The target is an N-acetyltransferase from Vibrio pectenicida.

Target sequence: MIIATHRTLLVPYNESLQSEFLMLNYCTMNRMQMDDYHTVSSAKPLFLRILHDPNIYALAVLDNHSRDYIGHVCIYHLDERPELGFLFDKAYWGQGIGSEVLKAFLPKALHDLNLHQVTTTVESNHIPSIRIVEKLGFKRLKDSAYPNPACLQYIFTSCEVEAAL

The starting minibinder, 77 residues long: QLLPGFDYIQHMVDTAPQVFPFLLREGIDPKIVAANEKEFNDRAAELSAKAKTPEENFEGRRELKKLLRKQIDQVLP

Predicted structure:
Amino acid sequence: MIIATHRTLLVPYNESLQSEFLMLNYCTMNRMQMDDYHTVSSAKPLFLRILHDPNIYALAVLDNHSRDYIGHVCIYHLDERPELGFLFDKAYWGQGIGSEVLKAFLPKALHDLNLHQVTTTVESNHIPSIRIVEKLGFKRLKDSAYPNPACLQYIFTSCEVEAAL
Amino acid sequence: QLLPGFDYIQHMVDTAPQVFPFLLREGIDPKIVAANEKEFNDRAAELSAKAKTPEENFEGRRELKKLLRKQIDQVLP
């Protein structure tokens, strides 16, 4: 599935994007939310999972004009507790691109995957990620038994579920 | 909109060299990896010296990313 926004295209991964994905993960300052994907040694196994694991729904984010690879969005653990992850190239921060992408991705992904809720985890001191997820309508979970105290958990509920109440 | 005061070329220089140890770990010929690392560093120095504006600095980073992608694509299956 391809999703178009004003400035971006969200496209399925294929093998040709391996080098772009590896480079995105080499820039540790690009991290907004993904705890376990910080090292070069883990990025190649993760890319293979993105291609082959049915419990990961992931799209590559491209600049709509230049077609430069600028980021990654996903929902993982589809067979357990679905969790939103995203990672954007530092060169594209501060332009509202993260919010633009996630506003298009999240409703479409929840609809296509028949999901009513998704969680996400952000570092407690990473203000840009906190602002993005709160603007998207995620609500903070205070009673979560999350093992890492430096992180905050958030939950998003589908608008279709909220409207039915 | 560009991040104020952010050196895009230098950020790429600071973080991209982690690619080269990864390529060695994948079994790529050390002479090829060393040549690629030298090429990357030489190009980064050239682009950094040329960049007069934040926009030129951002474009320099894009050129380095393209070079690094080409280097990875040439050696990984």
């Amino acid at each position: 599935m391809i999703i178009a926004t004003h400035r971006t295209l969200l496209v399925p991964y294929n093998e040709s994007l391996q080098s772009e994905f590896l480079m995105l993960n080499y820039c540790t300052m690009n991290r907004m939310q993904m705890d376990d994907y910080h090292t070069v040694s883990s990025a190649k196994p993760l890319f293979l999972r993105i291609l082959h694991d049915p419990n990961i729904y992931a799209l590559a984010v491209l600049d709509n004009h230049s077609r430069d690879y600028i980021g990654h969005v996903c929902i993982y653990h589809l067979d357990e507790r679905p969790e939103l992850g995203f990672l954007f190239d530092k060169a594209y921060w501060g332009q509202g691109i993260g919010s633009e992408v996630l506003k298009a991705f999240l409703p479409k992904a929840l609809h296509d995957l028949n999901l009513h809720q998704v969680t996400t985890t952000v570092e407690s001191n990473h203000i840009p990620s906190i602002r993005i997820v709160e603007k998207l309508g995620f609500k903070r979970l205070k009673d979560s038994a999350y093992p890492n105290p430096a992180c905050l958990q958030y939950i998003f509920t589908s608008c279709e579920v909220e409207a039915a109440l | 909109q560009l991040l104020p005061g952010f050196d895009y070329i230098q950020h790429m220089v600071d973080t991209a060299p982690q690619v080269f140890p990864f390529l060695l770990r994948e079994g790529i010929d050390p002479k090829i990896v060393a040549a690629n690392e030298k090429e990357f560093n030489d190009r980064a120095a050239e682009l950094s010296a040329k960049a007069k504006t934040p926009e030129e600095n951002f474009e320099g980073r894009r050129e380095l990313k393209k070079l690094l992608r080409k280097q990875i694509d040439q050696v990984l299956p």

The site spans helices and loops. Its helical part offers the target's M23 and Y26 for nonpolar packing, with S19, E20 and K44 as polar partners. In the target's loops, the acidic D68 and D89 accompany a packing surface formed by K90, A91 and Y92. The binder meets this site with its N-terminal loop and helices 1 and 3.

All structures and binding effects here are computational predictions, not experimental measurements. Each variant is compared with its parent, the best design up to that point, and its substitutions carry forward only if it improves on that parent.

## Variant 1: D73H

With D73H in helix 3, the modelled interaction gets weaker. The parent's aspartate hydrogen-bonds to target S19, and the bulkier histidine may be unable to reproduce that geometry. The variant cannot be placed reliably on the target, so its contacts are unknown.

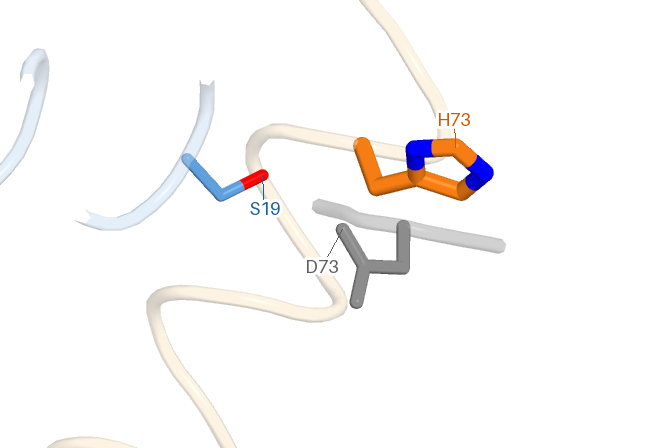
D73H beside target S19, with the old side chain gray, the new one orange and the target blue. Throughout, dashed lines are the polar contacts of just the one model drawn; the description keeps to bonds found in a majority of the models.

## Variant 2: R61K and I72T

Combining R61K and I72T in helix 3 makes the modelled interaction much weaker. Binder R61 forms a salt bridge with target D89 and rests on target A91, while binder I72 covers target S19 and M23. Lysine has less reach and threonine less nonpolar surface. Either could matter, but no dependable binding geometry emerges.

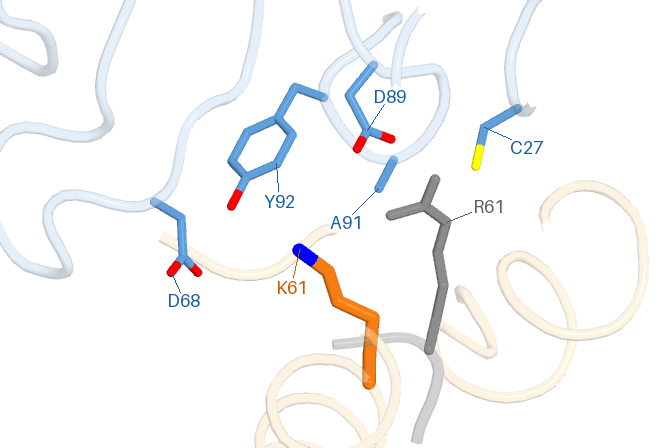
R61K with target D68, D89, A91 and Y92.

## Variant 3: Q1M and E26K

Q1M at the N-terminus and E26K in helix 1 greatly weaken the modelled interaction. In the parent, the backbone of Q1 hydrogen-bonds to target Q95, and E26 pairs with target K44. Methionine retains the backbone groups, so repulsion between the two lysines is a plausible cause, although the variant's placement is uncertain and neither substitution is tested alone.

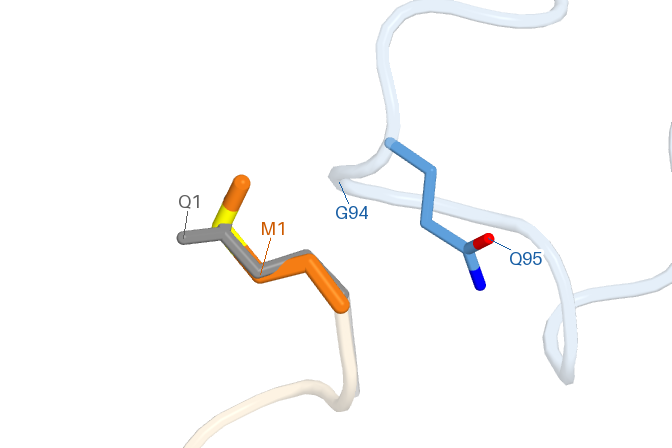
Q1M near target G94 and Q95.

## Variant 4: E26S and F58W

When E26S in helix 1 accompanies F58W in helix 3, the modelled interaction weakens. Serine cannot form the salt bridge to target K44, and tryptophan may fit poorly where binder F58 lies against target Y92. Without a trustworthy model of the complex, both explanations remain tentative.

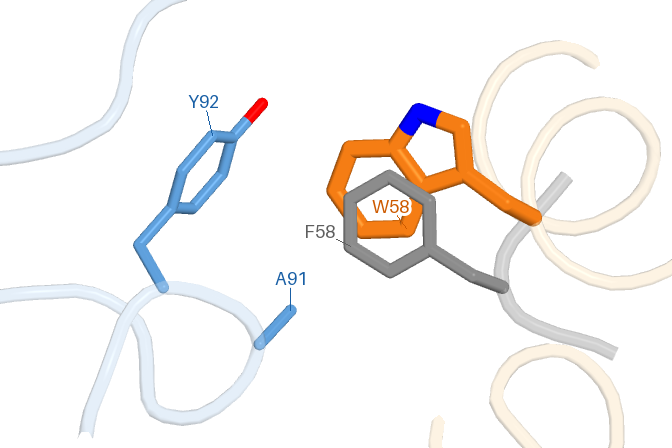
F58W beside target A91 and Y92.

## Variant 5: E26I and R69F

E26I in helix 1 and R69F in helix 3 give a much weaker modelled interaction. Both remove a charge: the parent's E26 pairs with target K44, and its R69 pairs with target E20 while lying against target M23. Nonpolar replacements could leave those target charges poorly compensated, though the new side chains cannot be located with confidence.

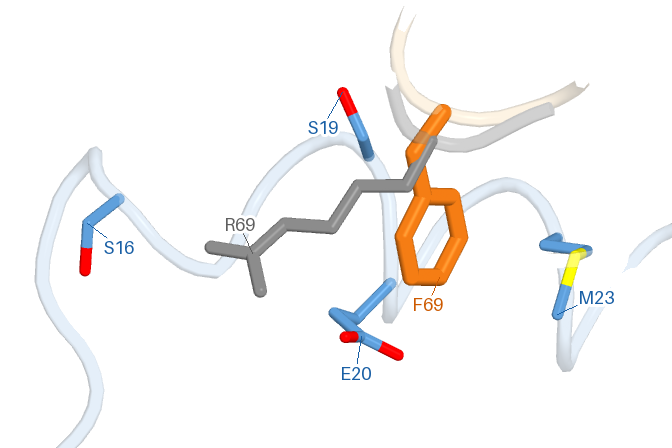
R69F with target S16, S19, E20 and M23.

## Variant 6: F22M

With F22M in helix 1, the modelled interaction gets stronger. Phenylalanine contacts target L22 and Y26, whereas methionine keeps only the tyrosine contact. The contacts alone do not explain the gain, though a flexible side chain may settle against the ring more easily than a rigid one. This variant becomes the parent.

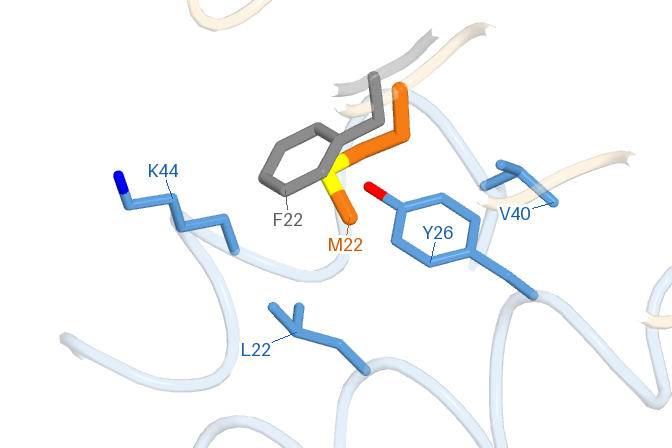
F22M among target L22, Y26, V40 and K44.

## Variant 7: L3E and E26Q

L3E in the N-terminal loop and E26Q in helix 1 leave the modelled interaction about the same. Binder position 3 only grazes the target with either residue. Glutamine reduces the salt bridge with target K44 to a light touch, while binder T15 gains contact with target M29. That salt bridge therefore seems dispensable here, unless the other changes compensate for it.

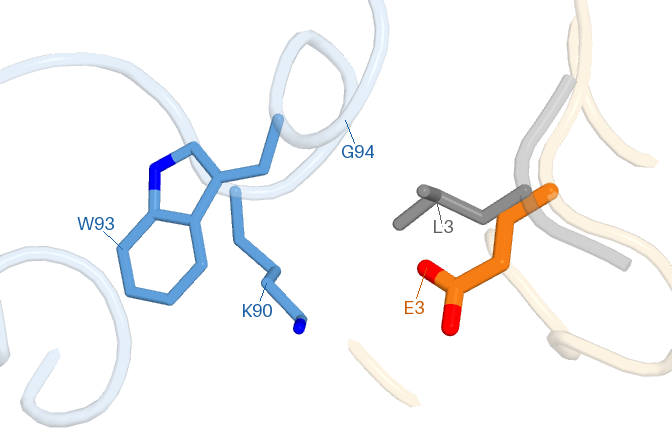
L3E near target K90, W93 and G94.

## Variant 8: Q18M and V19Y

The neighbouring helix 1 substitutions Q18M and V19Y weaken the modelled interaction. Methionine lies against target Y26 and T28, where glutamine only brushes the former. The new tyrosine keeps valine's contact with target Y26 and hydrogen-bonds to the backbone of target M23 and C27, and binder M22 reaches target V40. These additions do not account for the result; accommodating the larger ring may carry a cost.

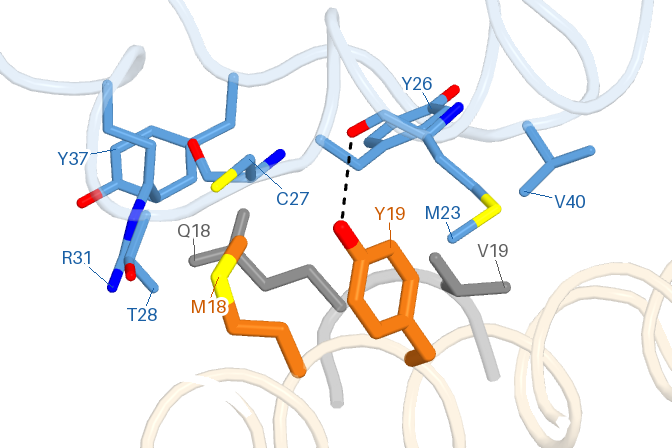
Q18M and V19Y with target M23, Y26, C27, T28 and V40.

## Variant 9: F6Q and F58T

After F6Q in the N-terminal loop and F58T in helix 3, the modelled interaction is weaker. The parent's phenylalanines rest on target K90 and Y92 respectively, and neither polar replacement holds a lasting contact. Binder K65 also loses its salt bridge to target E20 and its packing against target M23, suggesting that the interface loosens beyond the substituted positions.

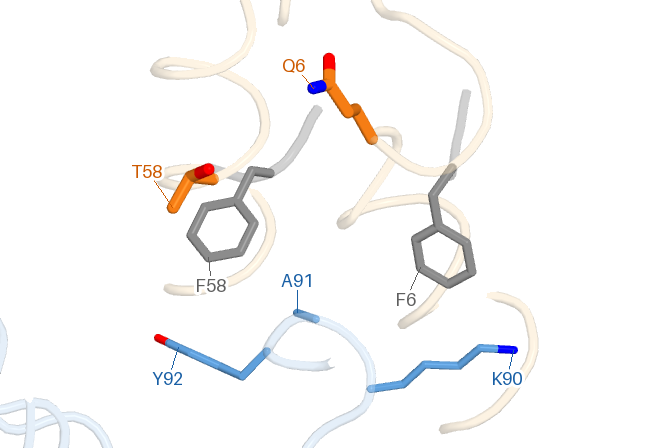
F6Q and F58T with target K90, A91 and Y92.

## Variant 10: L3F and Q18E

Pairing L3F in the loop with Q18E in helix 1 yields a weaker modelled interaction. Phenylalanine, like leucine, only skims the target around W93 and G94. Glutamate engages more than glutamine does, contacting target Y26 and C27 and hydrogen-bonding to the backbone and side chain of target T28. The decline is not evident from these contacts, but stripping water from a carboxylate may cost more than the bonds repay.

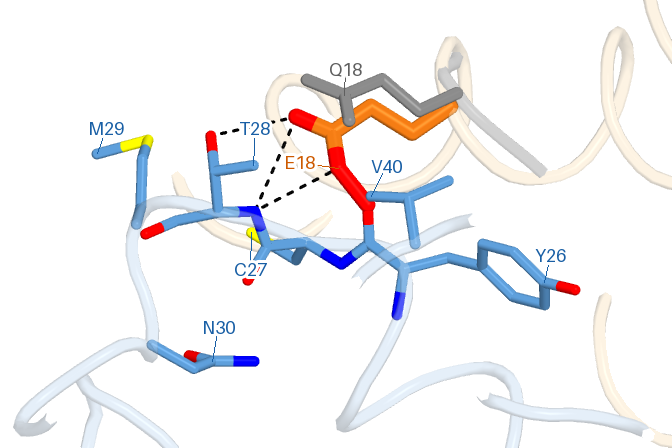
Q18E beside target Y26, C27 and T28.

## Variant 11: R61F and K65R

Combining R61F and K65R in helix 3 makes the modelled interaction much stronger. Binder position 61 gives up its salt bridge to target D89 and extends its packing from target A91 to Y92. Binder R65 preserves lysine's salt bridges to target E20 and D89 and its contact with target M23, though not the hydrogen bond to the target's Y69 backbone.

Elsewhere, binder H11 trades contact with target K90 for a hydrogen bond to target D89, while binder F6 and D14 reach target A91 and M29 respectively. The pair plausibly improves nonpolar packing while leaving the target's acids partnered, although their separate contributions are unknown. Both join F22M in the parent.

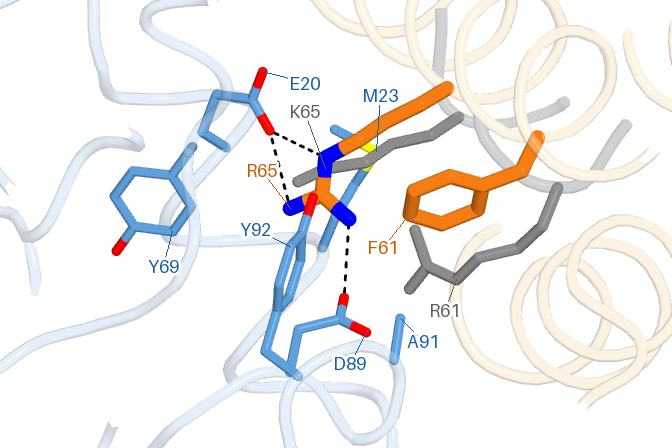
R61F and K65R with target E20, M23, Y69, D89, A91 and Y92.

## Variant 12: L2F and R25A

With L2F in the loop and R25A in helix 1, the modelled interaction is essentially unchanged. The original residues merely brush target Q95 and Y26 respectively, and neither replacement stays in contact. Binder D14 also leaves target M29. These contacts appear peripheral, and the parent is retained.

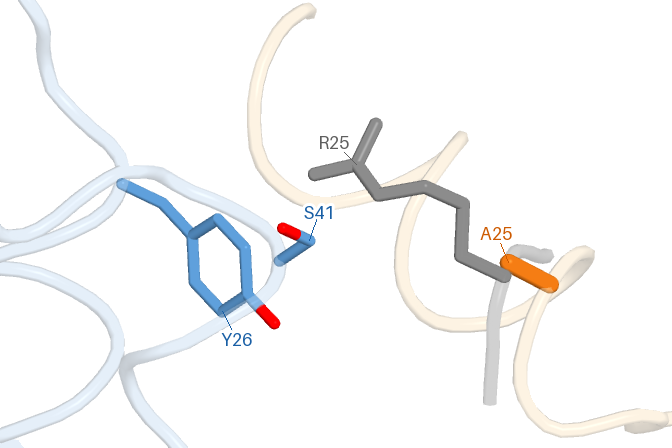
R25A near target Y26 and S41.

## Variant 13: F6M

F6M in the N-terminal loop weakens the modelled interaction. Phenylalanine lies against target K90 and A91, which methionine scarcely reaches, and binder D14 again parts from target M29. Hydrophobicity alone seems insufficient here: a broad ring probably covers the lysine's hydrocarbon stem and the alanine's methyl group better than either methionine or glutamine.

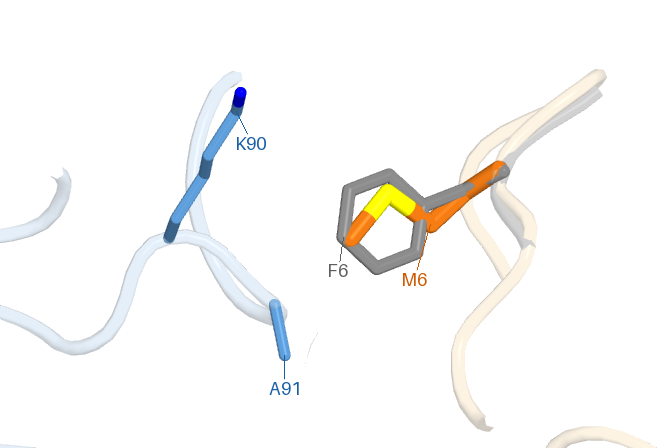
F6M beside target K90 and A91.

## Variant 14: L2I and I72F

L2I in the loop and I72F in helix 3 strengthen the modelled interaction. Binder position 2 loses its faint contact with target Q95, while position 72 shifts from target S19 and M23 to target M23 and Y26. That tyrosine also gains packing from binder V19 and a hydrogen bond from binder E26, and binder R69 bonds to the backbone of target S16. The new ring is the likelier contributor, though it is not tested alone. Both substitutions pass into the parent.

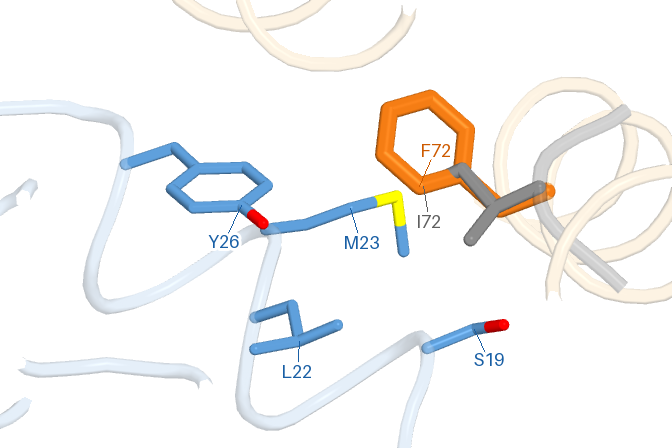
I72F with target S19, L22, M23 and Y26.

## Variant 15: H11Y and R65E

With H11Y in helix 1 and R65E in helix 3, the modelled interaction gets far weaker. The parent's H11 hydrogen-bonds to target D89 and contacts target A91, and its R65 bridges target E20 and D89. Glutamate would be expected to repel both acids, and tyrosine may not fit the histidine's space. No reliable bound arrangement is available to distinguish these effects.

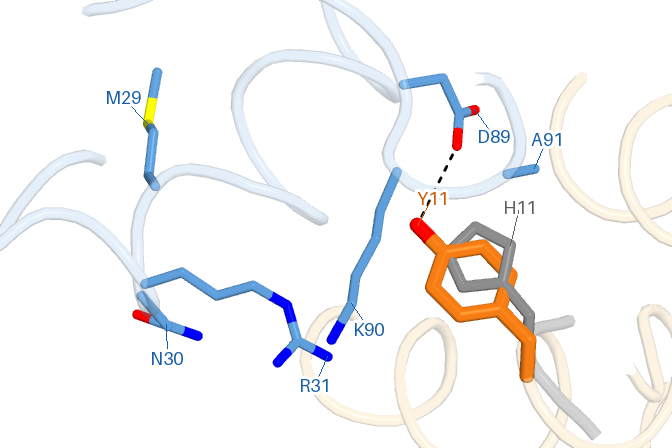
H11Y among target M29, D89, K90 and A91.

## Variant 16: Q1N and H11R

Q1N at the N-terminus and H11R in helix 1 sharply weaken the modelled interaction. Binder position 1 makes only glancing contacts either way. Arginine exchanges histidine's contacts with target D89 and A91 for packing against target K90 and a hydrogen bond to its backbone. Binder Q18 leaves target C27, although binder R65 gains a bond to the target's Y69 backbone and binder F72 reaches target L22. Losing histidine's compact fit may outweigh these gains.

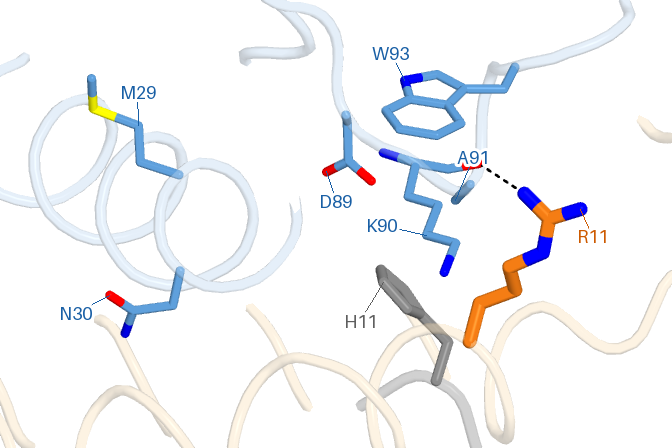
H11R with target D89, K90, A91 and W93.

## Variant 17: R62N and F72S

R62N and F72S, both in helix 3, leave the modelled interaction much weaker. Asparagine cannot replace the salt bridge to target D68, and serine lacks the surface to span target M23 and Y26. Either loss could explain why the binder no longer has a well-defined position.

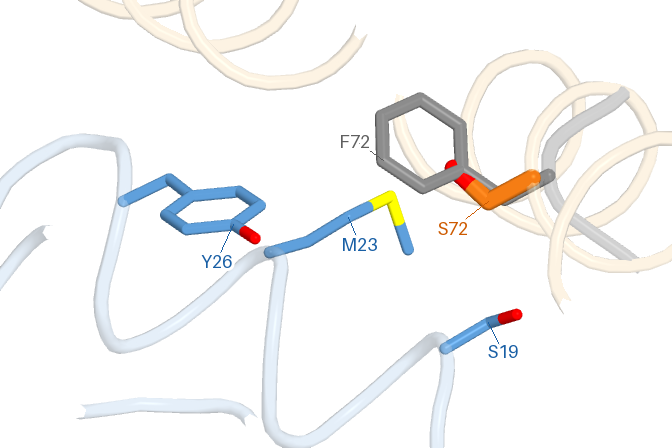
F72S near target S19, M23 and Y26.

## The resulting interface

Variant 14 is the best design overall. It carries L2I, F22M, R61F, K65R and I72F, and its modelled interaction is much stronger than the starting design's, with a confidently predicted interface.

Final sequence: QILPGFDYIQHMVDTAPQVFPMLLREGIDPKIVAANEKEFNDRAAELSAKAKTPEENFEGFRELRKLLRKQFDQVLP

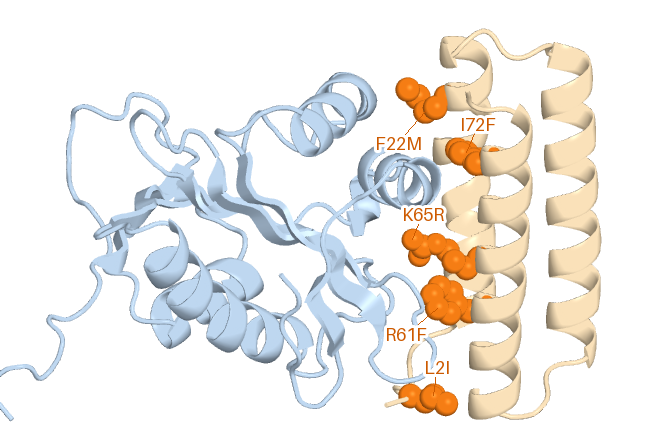
The final complex, with the target pale blue, the binder pale orange and side chains that differ from the start as orange spheres.

The predictions favor a binder that covers two packing surfaces while supplying partners for the target's acids. At the helical surface, they favor phenylalanine at binder position 72 against target M23 and Y26, with flexible methionine at 22 against target Y26 and V40. At the target's K90 to Y92 loop, they favor aromatic rings at binder positions 6 and 61.

Arginines at binder positions 62, 65 and 69 complement target D68, D89 and E20, while binder H11 and D73 provide hydrogen bonds to target D89 and S19 respectively. Only the preferences at 6, 22 and 73 rest on single substitutions; the others are inferred from pairs.

Binder positions 2 and 25 appear tolerant. The predictions argue against placing negative charge opposite the target's acids, replacing interface rings with small polar residues, or enlarging binder H11. They also discourage judging by added contacts alone, since variants with more contact at binder positions 18 and 19 can still give a weaker modelled interaction.